User: The target is a tail assembly chaperone: MDAGDATGGSRVLAGLIDKFGGAILADLLQYYRVDLRDLFSEEDPISPRFVLALVLCLPKDGAFYAERRGGQQYRGWDEDRYGLADIYDAIQAGNHILMLANRDPNKPKPQAPKPYPRPEDTEKKTAAPKPGSFAAMVVAAKKATRERKERESA
The starting design is a 93-residue minibinder: GDDDDEDVEKLKKIAKKIKDPDKAFDFALEIFIDNLDSEEAAELAFFGLKEFADSEDKELLQDILDLLELISEFLTDNPEVKEVIKAVKKRLK

Predicted structure:
């Protein structure tokens, strides 16, 4: 069975399922108790547009949002957790200012505090662009244009 | 910075050369879905989609609307996105 048939012809939902289907299935079950496989139900199929609406409302600390951001390190990182990390950094910066203000100028300067670790800190650094990166989009777009021009010679 | 801006402009030129509405939609969908956390990808996808927002194919218009609704959550400060969505909804009536 073709995913496009199950999604009622919604190309957006089909694309999301093709790329993120496992994370979407897990999150819909966890947060809404909705089984994505009910798109294929003969008895009482759920609406593809209803599923799309639910996917768009999934929480930022879930599996779908994490895969959108680039991986598992983003699990559990919603706005509240970033806020807590920012508060931690502000407190450490304040402590550092107090240490500088009271330091003995004949002693080594106190070391600046490290920021609280964030999921961006574990992103892979490569010379080659990642699949789905902006640089990879440029390469893919150039390839598609070249192939089209080769076929349009009529 | 400057290299990224040059790449965006090249991609915009490539997107404008796509004359088949279904292929333009697929291009925009792949760009956006592969880069869901990128405002630049969302802007590029929008740029490519808006030229086909007056299509007479209502099935394509519905797919365009679905993608524009998703894009709008990443381009909250862009009033043109909301204007195009409103126009597409009117044409689908």
């Amino acid at each position: 069975m073709d995913a496009g048939d199950a999604t009622g012809g919604s190309r957006v939902l089909a694309g999301l399922i093709d790329k993120f289907g496992g994370a979407i299935l897990a999150d819909l079950l966890q947060y809404y108790r909705v089984d994505l496989r009910d798109l294929f139900s003969e008895e009482d199929p759920i609406s593809p547009r209803f599923v799309l609406a639910l996917v768009l409302c999934l929480p930022k600390d879930g599996a779908f949002y994490a895969e959108r951001r680039g991986g598992q390190q983003y699990r559990g990182w919603d706005e509240d957790r970033y806020g807590l990390a920012d508060i931690y950094d502000a407190i450490q910066a304040g402590n550092h200012i107090l240490m500088l203000a009271n330091r003995d100028p004949n002693k080594p300067k106190p070391q600046a505090p490290k920021p609280y670790p964030r999921p961006e800190d574990t992103e892979k650094k490569t010379a080659a662009p990642k699949p789905g990166s902006f640089a990879a989009m440029v390469v893919a777009a150039k390839k598609a244009t070249r192939e089209r021009k080769e076929r349009e010679s009529a | 910075g400057d290299d990224d801006d040059e790449d965006v402009e090249k991609l915009k030129k490539i997107a404008k050369k796509i004359k088949d509405p279904d292929k333009a939609f697929d291009f925009a969908l792949e760009i956006f879905i592969d880069n869901l956390d990128s405002e630049e990808a969302a802007e590029l996808a929008f740029f490519g989609l808006k030229e086909f927002a007056d299509s007479e194919d209502k099935e394509l218009l519905q797919d365009i609307l679905d993608l524009l609704e998703l894009i709008s959550e990443f381009l909250t400060d862009n009033p043109e996105v909301k204007e195009v969505i409103k126009a597409v909804k009117k044409r689908l009536k």
How does it sit on the target?

Model: Binder helices 2 and 4 surround target R11 with D22, F25, D26 and D63, and cover a hydrophobic patch formed by target V12, L16, L52 and L56. The loop after helix 2 reaches target F20 and R68, while helix 1 lies against target F134, M137, V138 and A141. All structures and effects described here are computed predictions, untested by experiment.

User: What happens with binder mutations F25A and I33V?

Model: In helix 2, F25 rests against target R11, and I33 against target G15, L16 and K19. The pair is predicted to diminish binding sharply. No reliable pose emerges. Both side chains shrink, so lost packing is a plausible cause.

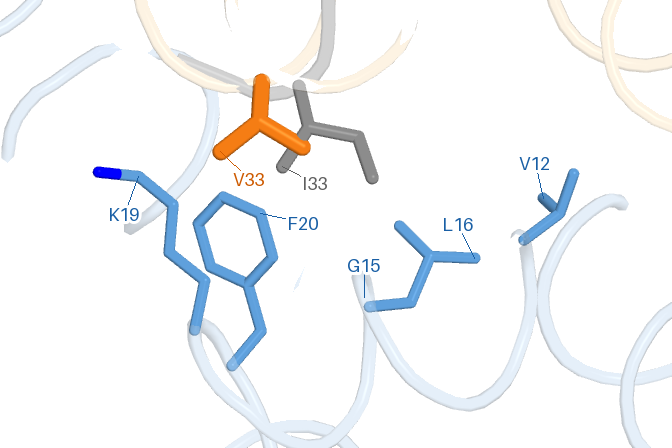
I33V is overlaid on the earlier pose, with the old side chain gray, the new one orange, and target G15, L16 and K19 blue. Each close-up shows one of several predicted models, with close polar atoms joined by dashes; the discussion ignores those that don't recur across predictions.

User: What about K23Y with L29M?

Model: Both are in helix 2, where K23 has no consistent partner and L29 touches target V12. This candidate is predicted to diminish binding greatly. It cannot be placed with confidence, leaving the cause unclear.

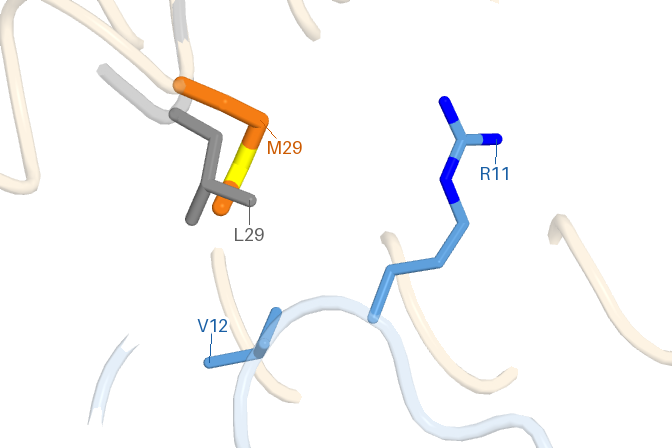
L29M is laid onto the earlier pose beside target R11 and V12.

User: And L36M with L44V?

Model: Loop residue L36 lies against target F20 and R68, while L44 in helix 3 makes no stable contact. Together they are predicted to boost binding, and this candidate becomes the working design. M36 keeps both partners and adds target L16, perhaps because methionine is longer and more flexible. V44 makes no stable contact either, though it could contribute indirectly.

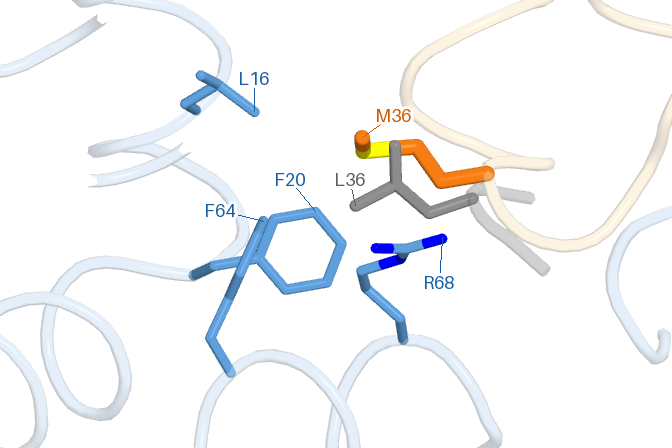
L36M is shown among target L16, F20, F64 and R68.

User: How do D22A and E73F fare on that background?

Model: D22 in helix 2 holds target R11 through a salt bridge and a backbone hydrogen bond, and E73 in helix 4 grazes target L56. The mutations are predicted to diminish binding. A22 lets go of R11, binder D63 loses its salt bridge there too, and F73 only skims target L56 and Y65. The looser grip on the arginine probably matters.

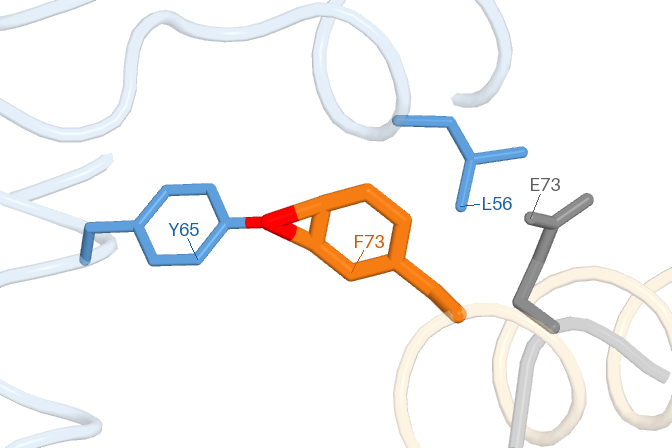
E73F appears beside target L56 and Y65.

User: What do K23L and E40I do?

Model: Neither K23 nor E40, in helix 3, contacts the target consistently. Replacing them is predicted to diminish binding. L23 meets target R148, but binder M36 loses target L16. That loss may contribute, as may exchanging two charges for greasy side chains.

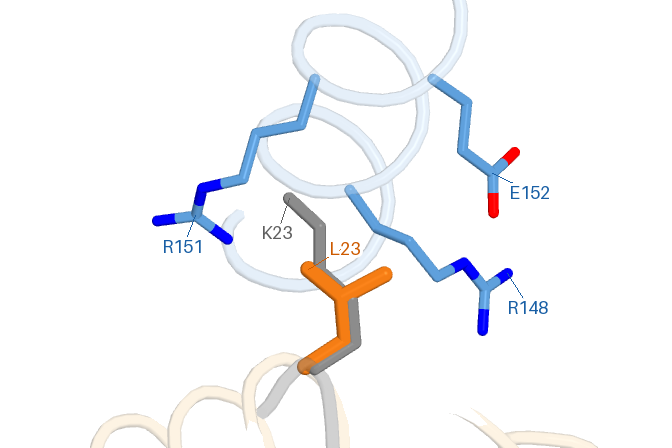
K23L is shown near target R148, R151 and E152.

User: What about D22Q with D63E?

Model: D22 and helix 4's D63 both form salt bridges with target R11. Binding is predicted to stay about the same, so the working design stands. Q22 hydrogen-bonds to R11, while E63 keeps its bridge and bonds to the backbone of target R11 and V12. The site seems to tolerate substitutions that preserve polar contacts.

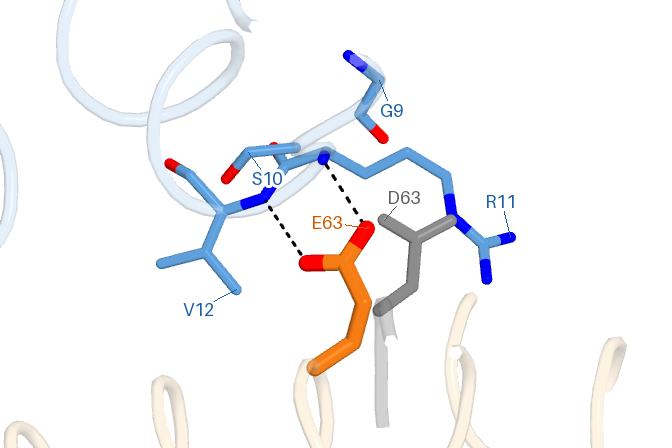
D63E is drawn with target G9, S10, R11 and V12.

User: And D34I with D37V?

Model: D34 in helix 2 forms a salt bridge with target K19, and loop residue D37 brushes target R68. The pair is predicted to diminish binding severely. There is no dependable pose, but stripping two acids from beside a basic surface plausibly costs electrostatic attraction.

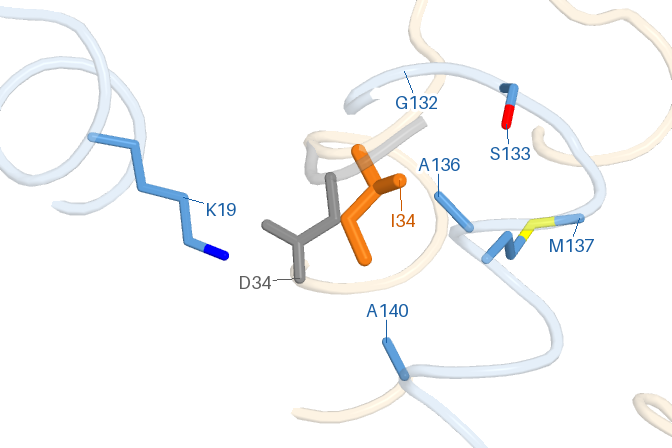
D34I is shown with target K19, G132, S133 and M137.

User: How about L11A and D63S?

Model: In the working design, L11 in helix 1 leans on target M137, and D63 engages both the backbone and side chain of target R11. These mutations are predicted to diminish binding. A11 just grazes target F134, and S63 hardly reaches target R11 and V12. Lost packing and a lost charge pair could each be responsible.

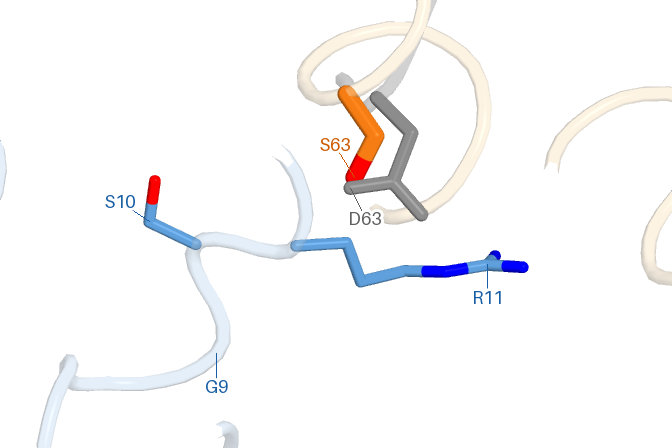
D63S appears next to target G9, S10 and R11.

User: What about L11M with K23W?

Model: L11 again starts against target M137, and K23 has no regular partner. The combination is predicted to diminish binding. M11 spreads over target F134, M137 and V138, W23 skims target R148, and binder M36 loses target L16. Every candidate replacing K23 with a hydrophobic or aromatic residue does worse, hinting that the lysine helps in a way the contacts do not show.

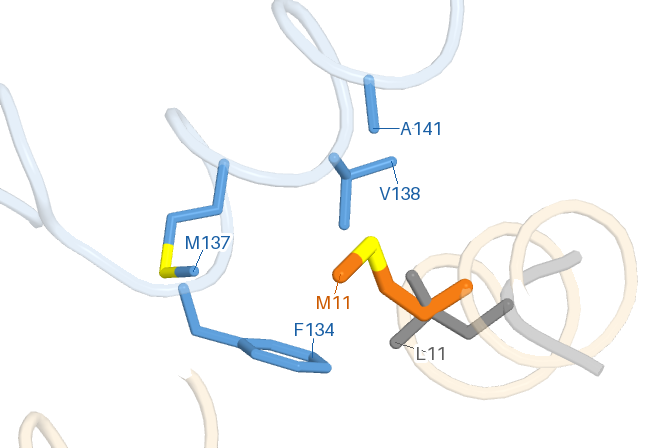
L11M is drawn among target F134, M137, V138 and A141.

User: What comes of D7A with D22N?

Model: D7 in helix 1 touches target F134, and D22 pairs with target R11. Predicted binding is essentially unchanged, and neither mutation is kept. A7 meets target V138, and N22 hydrogen-bonds to R11. Binder D3 and D4 gain salt bridges to target K149 and K142, possibly offsetting the one lost.

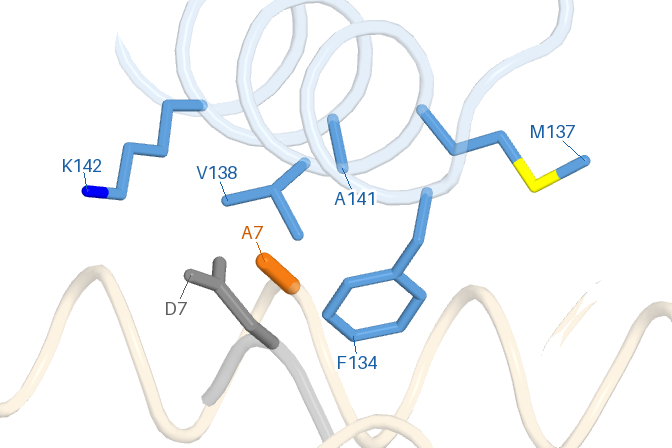
D7A is shown near target F134, V138 and K142.

User: And F25T with D26L?

Model: These helix 2 neighbors both hold target R11, F25 by packing and D26 by a salt bridge. Changing them is predicted to diminish binding drastically. No trustworthy pose results. Arginine pairs well with aromatic rings and carboxylates, so removing one of each probably undermines this site.

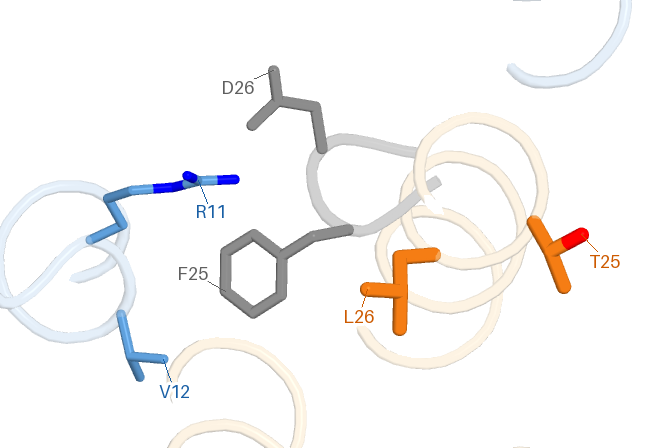
F25T and D26L are overlaid on the earlier pose by target R11 and V12.

User: What about F25D with D37Y?

Model: F25 lies along target R11, and D37 lightly touches target R68. This candidate is predicted to diminish binding steeply. Its placement is uncertain. An acid may be no substitute for the ring at binder position 25, although losing the loop's charge could also matter.

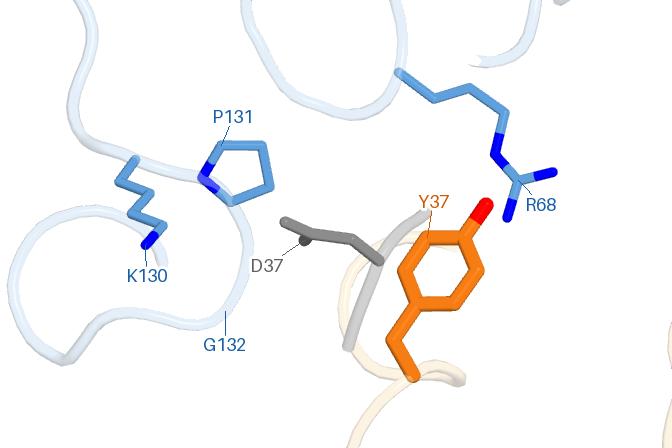
D37Y is laid onto the earlier pose near target R68, K130, P131 and G132.

User: How do V8W and N35I fare?

Model: V8 in helix 1 has no lasting contact in the working design, while loop residue N35 hydrogen-bonds to the backbone of target G132. The pair is predicted to diminish binding. The pose shifts, and neither new residue engages the target. Isoleucine's side chain cannot form that hydrogen bond, and tryptophan's bulk might disturb the binder itself.

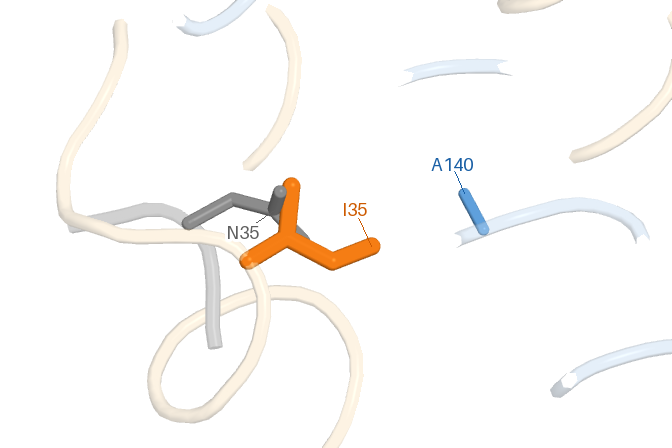
N35I is shown near target A140, with the old binder laid onto the new pose.

User: And F27Y with D63R?

Model: F27 in helix 2 currently has no steady partner, and D63 forms a salt bridge with target R11. The mutations are predicted to diminish binding heavily. Without a reliable pose the reason is uncertain, but an arginine facing R11 would likely be repelled.

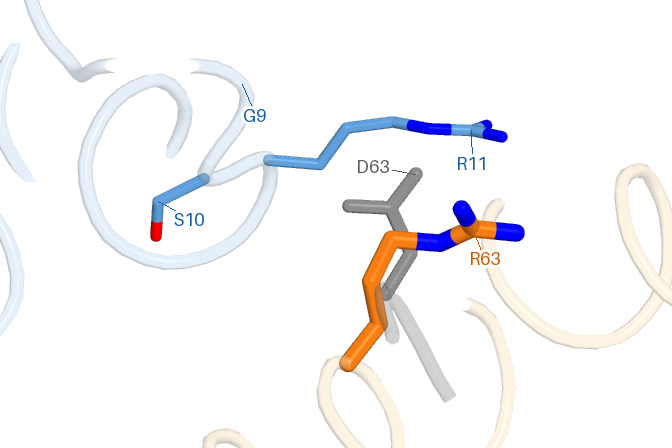
D63R appears with target G9, S10 and R11.

User: What about L29N with L70F?

Model: L29 touches target V12, and L70 in helix 4 touches target L16 and L56. This candidate is predicted to boost binding and becomes the working design. N29 hydrogen-bonds to the backbone of target R11, while F70 spans target V12, L16, L52, V55 and L56. The ring probably fills the hydrophobic patch better, though the new hydrogen bond may share the credit.

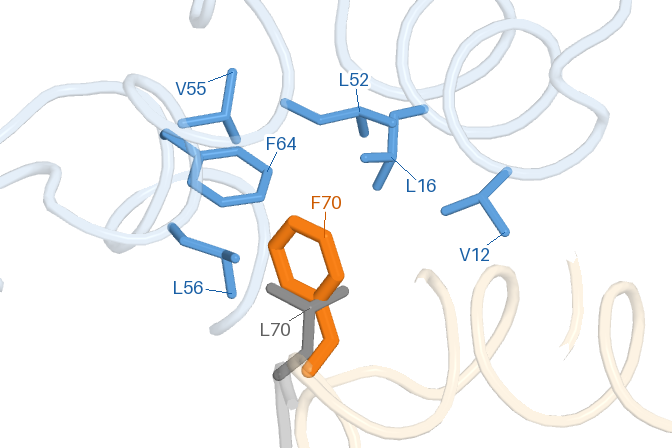
L70F is drawn among target V12, L16, L52, V55, L56 and F64.

User: What do F25M and F70A do?

Model: F25 rests on target R11, and F70 covers that hydrophobic patch. The pair is predicted to diminish binding greatly. M25 still touches R11, but A70 retains only target L56. Binder M36 also loses target F20, and binder E73 loses target Y65 and R68. Emptying the patch is the likelier cause, although M25 may contribute.

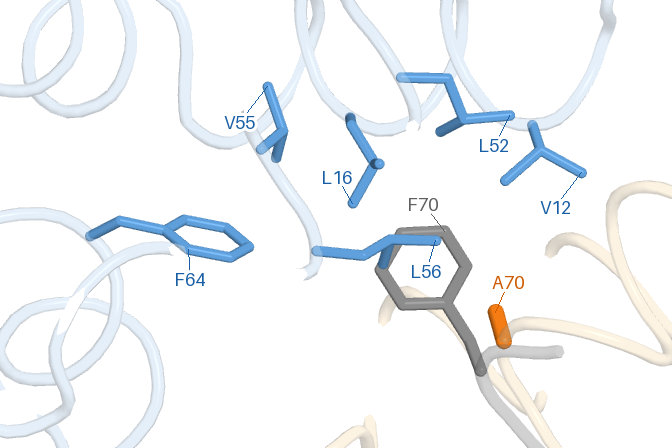
F70A is shown against target V12, L16, L52, V55, L56 and F64.

User: How about E73Q with K89Q?

Model: E73 now hydrogen-bonds to target Y65 and forms a salt bridge with target R68, while K89 in helix 5 has no stable contact. Binding is predicted to hold roughly level, so the working design stays. Q73 keeps the Y65 bond and adds one to the backbone of target L56, which may compensate for the missing bridge.

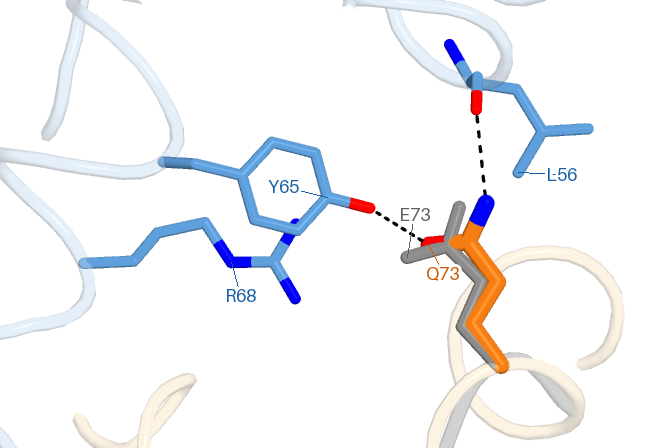
E73Q is shown by target L56, Y65 and R68, with the old binder laid onto the new pose.

User: And K10E with F74T?

Model: K10 in helix 1 has no steady contact, though it lies near target K142 in the starting design. F74 in helix 4 rests on target R68. The mutations are predicted to boost binding, and both join the working design. E10 contacts K142, T74 only brushes R68, and binder D34 and F70 gain target M137 and F64, respectively. An acid plausibly suits K142 better, and the smaller threonine may let helix 4 settle, but the effects cannot be separated.

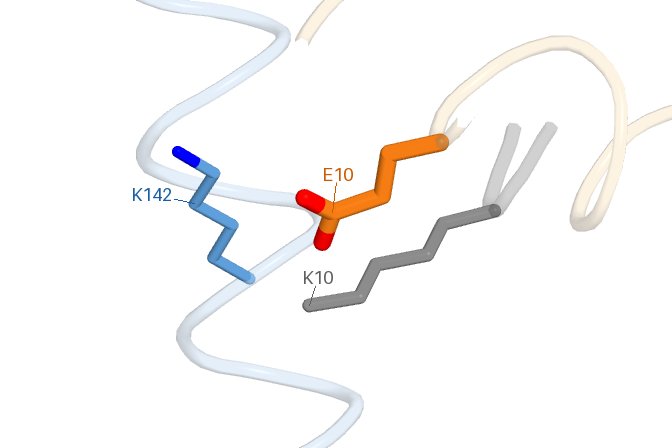
K10E appears beside target K142.

User: Which design comes out best overall?

Model: The working design carrying K10E, L29N, L36M, L44V, L70F and F74T, which together are predicted to boost binding greatly over the start, with a confidently modelled interface. Its sequence is: GDDDDEDVEELKKIAKKIKDPDKAFDFANEIFIDNMDSEEAAEVAFFGLKEFADSEDKELLQDILDLLEFISETLTDNPEVKEVIKAVKKRLK

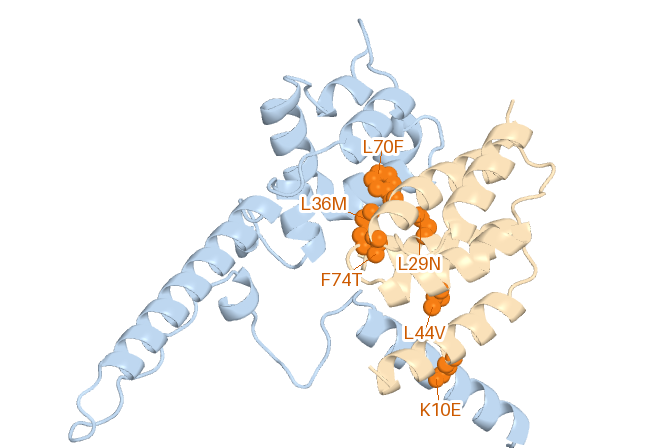
The whole complex shows the target in pale blue and the binder in pale orange, with mutated side chains as orange spheres.

User: What does this target want from a binder?

Model: The predictions favor enclosing target R11 with an aromatic ring at binder position 25, acids at 26 and 63, and hydrogen-bonding side chains at 22 and 29. The target's hydrophobic surface around V12, L16, F20 and L56 suits a large ring at binder position 70, supported by I33 and M36. Binder L11 and V44 cover target F134, while binder N35 bonds to the nearby target backbone. Around the rim, binder E10, D34 and D66 complement target K142, K19 and R49, and binder position 73 accepts glutamate or glutamine.

Because the mutations come in pairs, lessons about single positions remain inferences. On the binder, the predictions argue against shrinking F25 or F70, removing or reversing the charge at 63, and putting hydrophobic side chains in place of K23, D26, D34, N35 or D37.